Shaping a helical minibinder for a GCN5 N-acetyltransferase

A protein surface that mixes nonpolar side chains, charged groups and exposed backbone poses a chemical problem: a binder must cover the greasy parts without leaving the polar ones short of partners. The target here, N-acetyltransferase GCN5 from Methylobacterium, presented such a surface to a 78-residue minibinder. All structures and binding effects described below were predicted by computation, and none was measured.

Target sequence: MSTKTFSVRRAKPADIGMLSAVFDAAWREAYQGVIPGVALERFIAKRGPASWRGMIGRGRGLAAMEFGDNLVAYAAYGRARDRSLTAEGEVDEIYVAPEYQGLGLGSRLFRAVRNDLADHGLARVGVWALADNGRARAFYEALGGRAGPEAIERVSGSCLPKVGYLFG

Starting binder sequence: MKELEEILEKFEKVFKEAKKLLEKKENKDEDNEKVLKGFGKRLKEFIKTAKDSGKKEEAEEKAEKKLKILKELKKKIE

Predicted structure:
């Protein structure tokens, strides 16, 4: 019987410390040079324990990927809230801790999330990526995402273009 | 002080050992194969950047962290 080395499960409140560490590290790496540094620090500071508890407990999915005793990645997802995305399900966030990147874990987590969404009748999935976030765009394109809707994201007073990627 | 070349020698040794173990497994986990391929790619990238004096300390830290993860992966394959 094969044992999965990297497993995906629902996040729980005891995970908040590790989720916060993954978020902090992955966000700094993803958005350094994409958004102003002051905005980045403010956004990271806003993600406190109450925010994480809300994400865990409010009818949306929060998946965590484990390796040993560590969480190495997470994804937040659920029924699409943004009507301009033209999808049934939406992936709000998906991040892999920097030291675990480049190992295919993001694509595996994304597939697990899509499967869970499909099990709940949400097979058409959308995700926003900032237009200037080349890594995120390449990731979704490699997974077969089709670039479609365009919109503006406001980040600490800045207006940043974003592109919706559609699956399914 | 960490020495990138020493770290990369250990990295390559552990990578080859993990690859051998995975090839011998009767019940292969396809995810382990993909992850191990990813470590191989990262090793090549670290070797390529080893001569960039402006990035050497950063590369040492990243390679050490990846090496620790690779060792744990090898242990789980065993």
């Amino acid at each position: 019987m094969s044992t999965k080395t990297f497993s995906v499960r629902r996040a729980k409140p005891a995970d908040i410390g590790m989720l916060s560490a993954v978020f902090d590290a992955a966000w700094r790496e993803a958005y350094q040079g994409v958004i102003p540094g002051v905005a980045l620090e403010r956004f990271i500071a806003k993600r406190g324990p109450a925010s994480w508890r809300g994400m865990i407990g409010r009818g949306r999915g929060l998946a965590a990927m484990e390796f040993g005793d560590n969480l190495v990645a997470y994804a937040a997802y659920g029924r699409a809230r943004d009507r301009s995305l033209t999808a049934e399900g939406e992936v709000d966030e998906i991040y892999v801790a920097p030291e675990y990147q480049g190992l295919g874990l993001g694509s595996r987590l994304f597939r697990a999330v899509r499967n869970d969404l499909a099990d709940h009748g949400l097979a058409r999935v959308g995700v926003w990526a900032l237009a200037d976030n080349g890594r995120a765009r390449a990731f979704y394109e490699a997974l077969g995402g089709r670039a479609g809707p365009e919109a503006i994201e406001r980040v600490s007073g800045s207006c940043l273009p974003k592109v919706g990627y559609l699956f399914g | 002080m960490k020495e990138l070349e020493e770290i990369l020698e250990k990295f390559e040794k552990v990578f080859k050992e993990a690859k051998k173990l995975l090839e011998k497994k009767e019940n292969k986990d396809e995810d382990n194969e993909k992850v191990l391929k990813g470590f191989g790619k990262r090793l090549k990238e670290f070797i390529k950047t080893a001569k960039d004096s402006g990035k050497k300390e950063e590369a040492e830290e990243k390679a050490e962290k990846k090496l620790k993860i690779l060792k744990e992966l090898k242990k789980k394959i065993e």

Residues belong to the binder unless marked as the target's. On the binder's second helix, D31 formed a salt bridge with target R108, N32 hydrogen-bonded to target T5, and V35 and F39 lay against target F6 and L103, respectively. On the third helix, K66 hydrogen-bonded to the backbone of target E99 and Q101, while I69, E72 and K76 gathered around target F67. A script chose the substitutions, and each candidate was built from and compared with the template, meaning the best design so far.

The first candidate combined N27->D, V35->I, K66->R and E72->D. Against the template, it was predicted to bind far more weakly. I35 reached target L105 as well as F6, and D72 still touched target F67, but R66 kept the backbone hydrogen bond only to target Q101, losing the one to target E99. Packing of R42 against target G102 and K76 against target F67 also disappeared. These losses plausibly outweighed the added nonpolar contact.

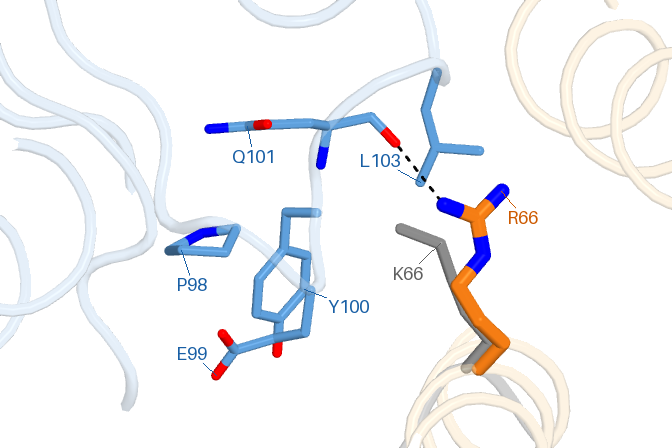
K66->R is shown near target E99 and Q101, with the old side chain gray, the new one orange and target residues blue. The close-ups each come from a single predicted structure, whose polar contacts are dashed; the discussion ignores those that don't recur across predictions.

Once I69->A and K76->D were in the sequence, predicted affinity was far lower. I69 had rested against target F67, E99 and Y100, and K76 against target T5 and F67; the altered binder could not be placed reliably. Both replacements were much shorter, so they probably withdrew hydrocarbon from around the ring of target F67.

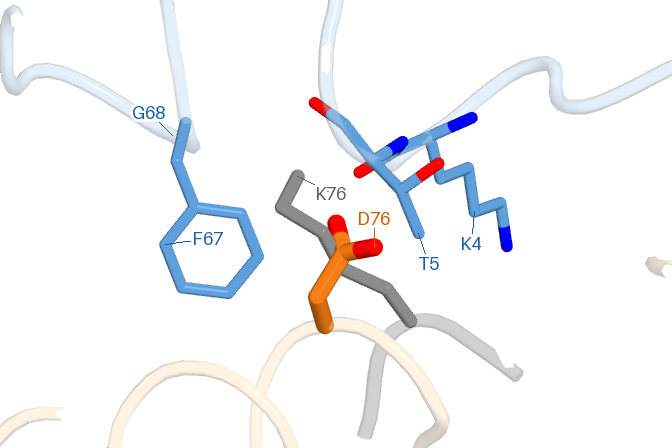
K76->D is shown beside target T5, F67 and G68.

For N32->L, K65->R, K66->L and K76->S, the computed call was far worse, and no dependable binding arrangement emerged. Leucine side chains could not supply the hydrogen bonds that N32 had made to target T5 and K66 to the target backbone. That was a likely cost, though inseparable from the other changes.

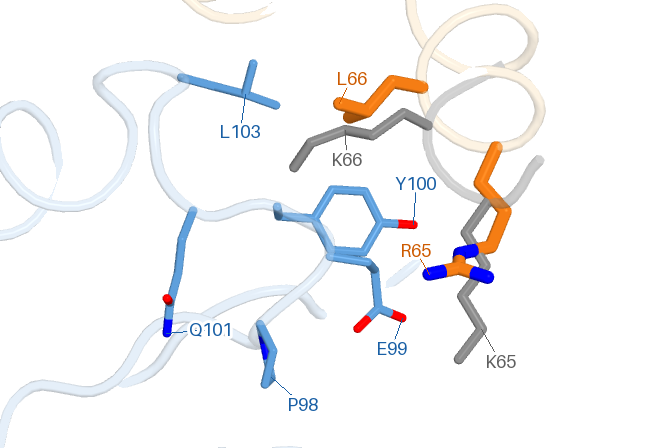
K66->L and K65->R are shown near target E99, Y100 and Q101.

With R42->F and K76->L made, the binder was expected to bind the target better. R42 had hydrogen-bonded to the backbone of target G102, whereas F42 had no lasting target contact. L76 kept the lysine's contacts with target T5 and F67, and N32 gained packing against target T5. Leucine may have suited the aromatic ring by offering hydrocarbon without a charge, although neither substitution was tested alone. Both entered the template.

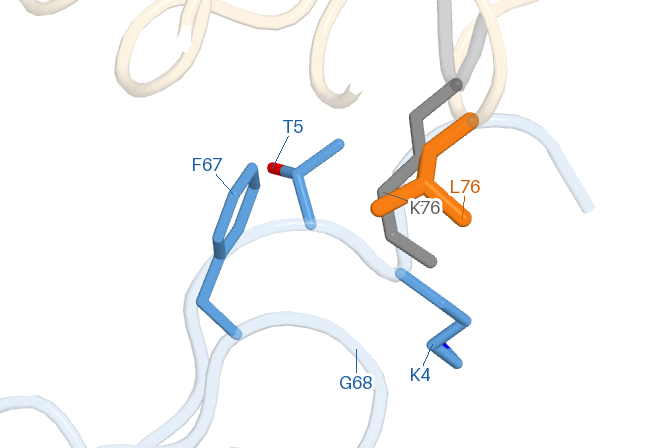
K76->L is shown beside target T5, F67 and G68.

The candidate carrying D29->N, K66->V, I69->L and L73->V was predicted to bind far more weakly than this new template. Its position on the target was uncertain. Valine could not reproduce the hydrogen bonds of K66, and reshaping I69 and L73 together may have disturbed their shared fit against target F67.

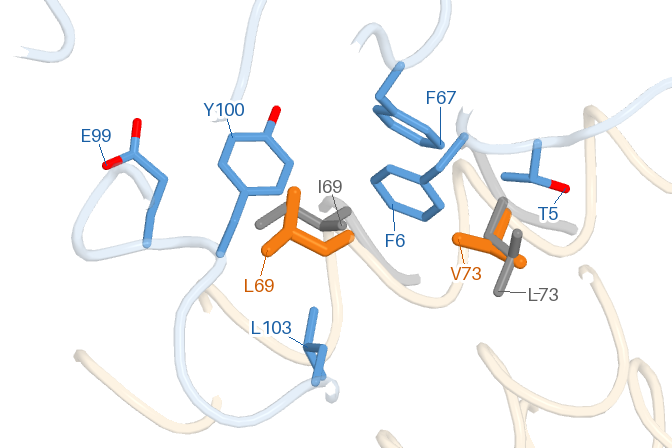
I69->L and L73->V are shown with target T5, F67 and Y100.

After F39->V, K66->R, E72->A and L76->S were introduced, modelled affinity fell steeply, and no convincing complex formed. F39 had covered target L103, while E72 and L76 had touched target F67. Shrinking them presumably stripped packing from both helices, on top of any cost at position 66.

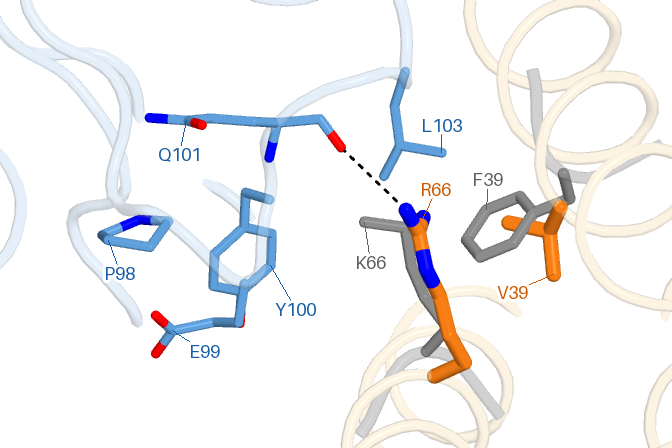
K66->R and F39->V are shown near target E99, Q101 and L103.

For E6->R with K34->T, the prediction was worse binding. Position 6 made no stable target contact in either form. K34 had sat near the like charge of target R111, whereas T34 only grazed target L103. Elsewhere, L76 gained contact with target G68 and N32 lost its packing against target T5. Removing an apparent repulsion was thus no guarantee of improvement, and the contacts did not clearly explain the decline.

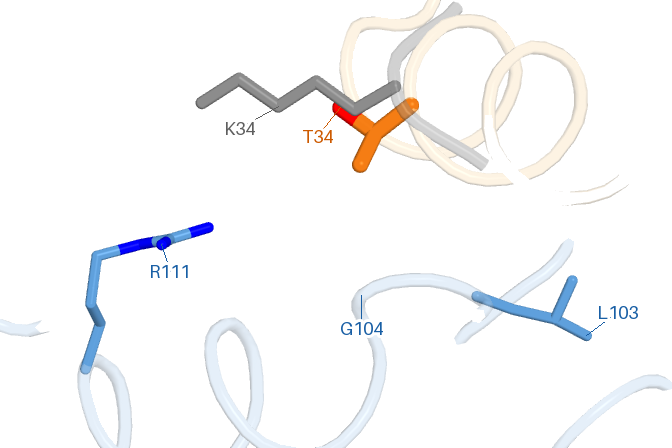
K34->T is shown with target L103, G104 and R111.

Given D31->Y, V35->L, K65->R and L76->I, the binder was expected to bind far worse. Y31 still lay against target R108 but had no salt bridge. L35 lost the valine's packing against target F6, and both I76 and the unchanged L73 lost target F67, while R65 stayed on target E99. The swaps among aliphatic residues suggested that shape mattered as well as greasiness.

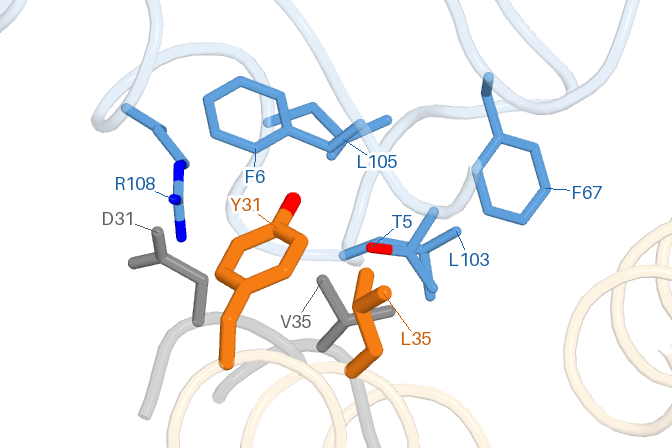
V35->L and D31->Y are shown with target F6, L103 and R108.

Compared with the template, the N32->I and E33->L candidate was predicted to bind more weakly. I32 still touched target T5 but gave up the hydrogen bond, and position 33 had no persistent target contact before or after. The simplest inference was that this threonine favored a polar partner.

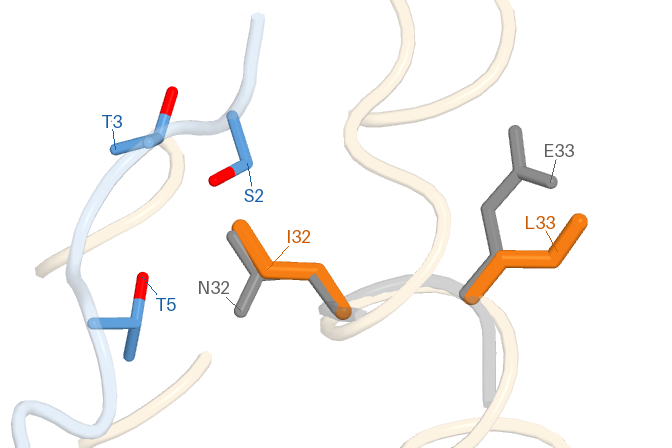
N32->I and E33->L are shown near target S2, T3 and T5.

Once D29->E, F39->H, K66->E and E72->Q were in place, computed affinity was far lower, with no trustworthy placement of the binder. D29 had only brushed target T3, so likelier causes lay elsewhere. Glutamate at 66 could not donate hydrogen bonds as lysine had, and histidine offered target L103 a more polar ring than phenylalanine.

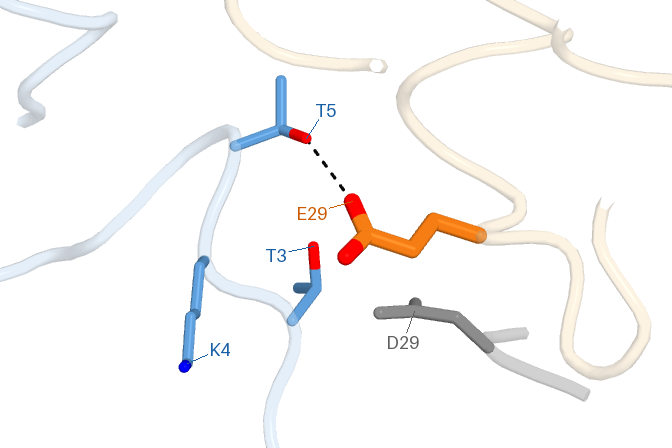
D29->E is shown near target T3, K4 and T5.

For N32->L with K66->R, the computed verdict was far worse. L32 touched target T5 without hydrogen-bonding to it. R66 kept the backbone bonds to target E99 and Q101 this time, but its packing shifted from target L103 to target E99. Since the earlier I32 candidate had suffered less, the bulkier arginine may have added to the damage despite conserving the charge.

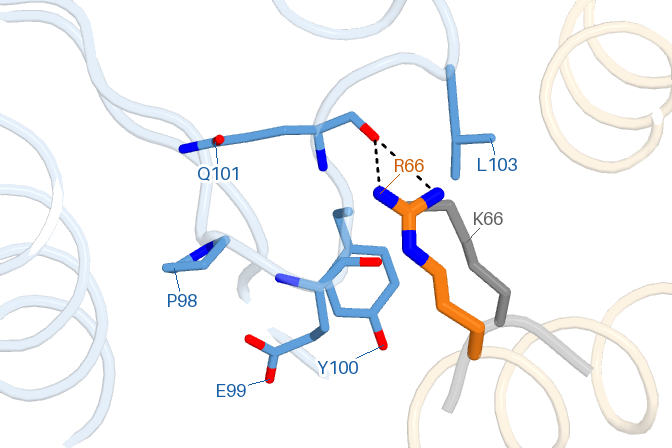
K66->R is shown with target E99, Q101 and L103.

With N32->Q and L73->K made, the binder was predicted to bind far worse and found no well-defined seat. L73 had lain against target T5 and F67, where a lysine charge might be costly to bury. Glutamine retained the amide of N32, but its extra length may have misplaced that group relative to target T5.

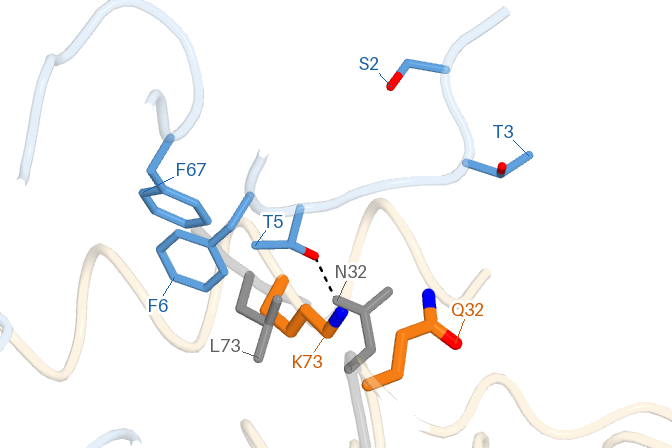
L73->K and N32->Q are shown near target T5, F6 and F67.

The candidate with K25->A, K65->M, I69->L and L76->Q was modelled as binding far more weakly than the template, and its contacts could not be assigned reliably. K25 had made no regular target contact, whereas K65 had touched target E99. Altered branching at 69 and a polar amide at 76 could both have spoiled the packing around target F67.

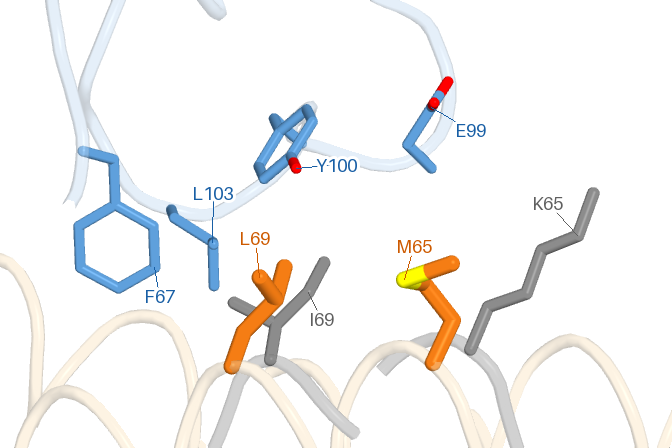
I69->L and K65->M are shown with target F67, E99 and Y100.

Once K2->S, E12->K, D29->N and V35->A were in the sequence, predicted affinity was higher. A35 kept contact with target F6 while giving up target L103, and L76 gained target G68. None of the other new residues touched the target consistently. A smaller side chain at 35 may have let the helices settle more favorably, but indirect effects of the others could not be excluded. All four were carried into the template.

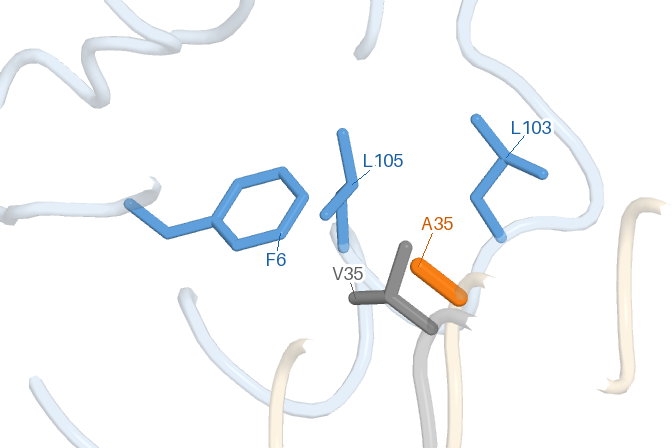
V35->A is shown with target F6, L103 and L105.

For N32->D, F39->N, K65->Q and K66->L, the computed call was far worse, leaving the binding geometry unresolved. A small polar amide replaced the ring that had covered target L103, while a hydrocarbon replaced the lysine that had bonded to the target backbone. Both looked like chemical mismatches, though neither was isolated.

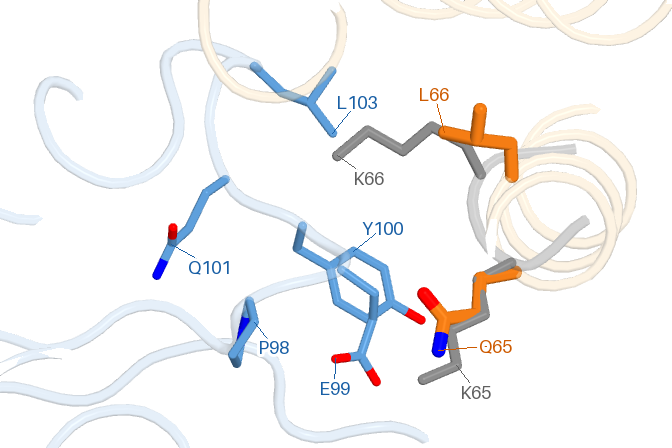
K66->L and K65->Q are shown near target E99, Y100 and Q101.

Given F39->W, K65->R, K66->M and E72->I, the binder was expected to bind far worse, and no credible docked arrangement was found. Methionine resembled the stem of lysine but lacked its hydrogen-bonding amine, and tryptophan may have been too large for the space beside target L103.

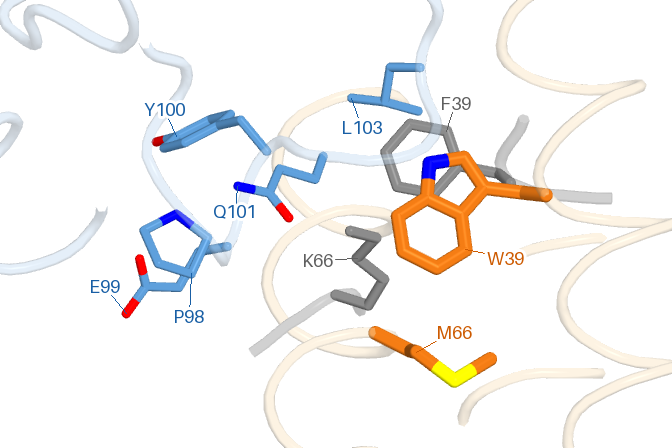
F39->W and K66->M are shown with target E99, Q101 and L103.

The K34->T and I69->V candidate was predicted to bind about as well as the template, which was retained. V69 preserved the contacts with target F67, E99 and Y100, perhaps because valine branches at the same carbon as isoleucine. T34 removed the like charge near target R111 but loosened contact with target G104, and K65 lost its packing against target E99. Small gains and losses may have cancelled.

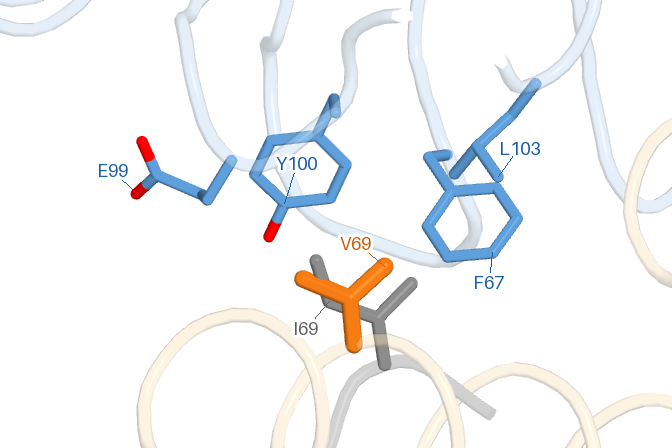
I69->V is shown with target F67, E99 and Y100.

After E5->D, K34->T, T49->A and E60->L were introduced, computed affinity was higher. T34 again removed the positive charge near target R111 and only skimmed target L103 and G104. Positions 5, 49 and 60 had no sustained target contact before or after. Because K34->T had now appeared in worse, similar and better candidates, charge relief alone could not account for the outcomes, and effects within the binder may have contributed. All four substitutions were kept.

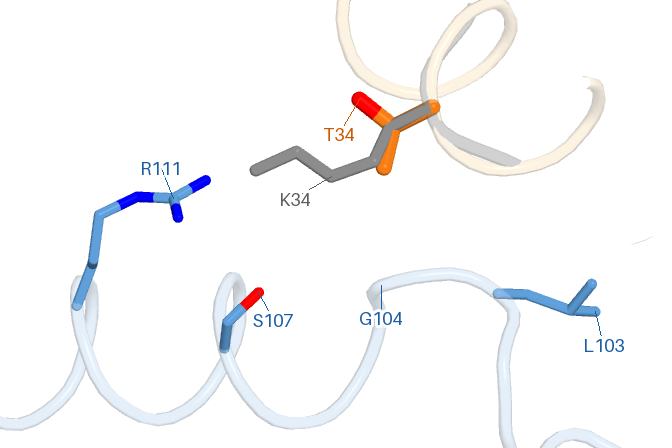
K34->T is shown with target L103, G104, S107 and R111.

That candidate was the best overall, with a confidently modelled interface and far better predicted binding than the start. It carried K2->S, E5->D, E12->K, D29->N, K34->T, V35->A, R42->F, T49->A, E60->L and K76->L.

Final binder sequence: MSELDEILEKFKKVFKEAKKLLEKKENKNEDNETALKGFGKFLKEFIKAAKDSGKKEEALEKAEKKLKILKELKKLIE

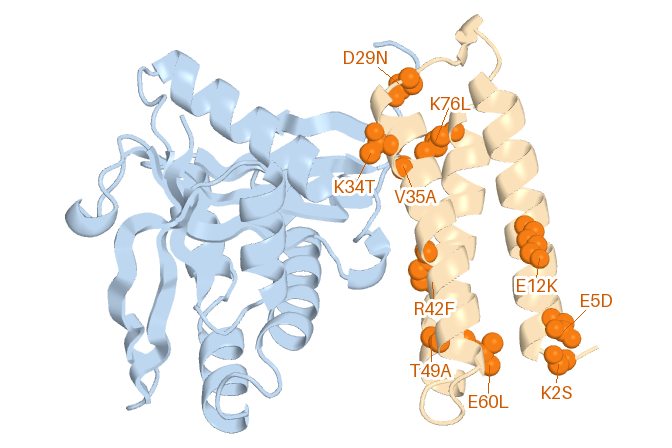
The final complex is shown with the target pale blue, the binder pale orange and side chains that differ from the start as orange spheres.

Taken together, the predictions favored closely fitted nonpolar packing bordered by specific polar bonds, although every candidate changed several residues and each preference remained an inference. Around target F67, they favored I69, L73 and L76, with E72 alongside and valine apparently tolerated at 69. They favored phenylalanine at 39 against target L103 and a small side chain at 35 against target F6. The preferred polar partners were aspartate at 31 for target R108, asparagine at 32 for target T5, and lysine at 66 for the backbone of target E99 and Q101, with K65 resting on target E99.

The predictions argued against replacing K66, since every candidate that did so fared far worse, even with arginine. They also disfavored removing the hydrogen bond at 32, enlarging position 35, and putting very short or polar side chains at 69, 73 or 76. Even swaps between leucine and isoleucine appeared only in much poorer candidates, so in these models the target seemed to ask for the shape of a side chain as much as for its chemical class.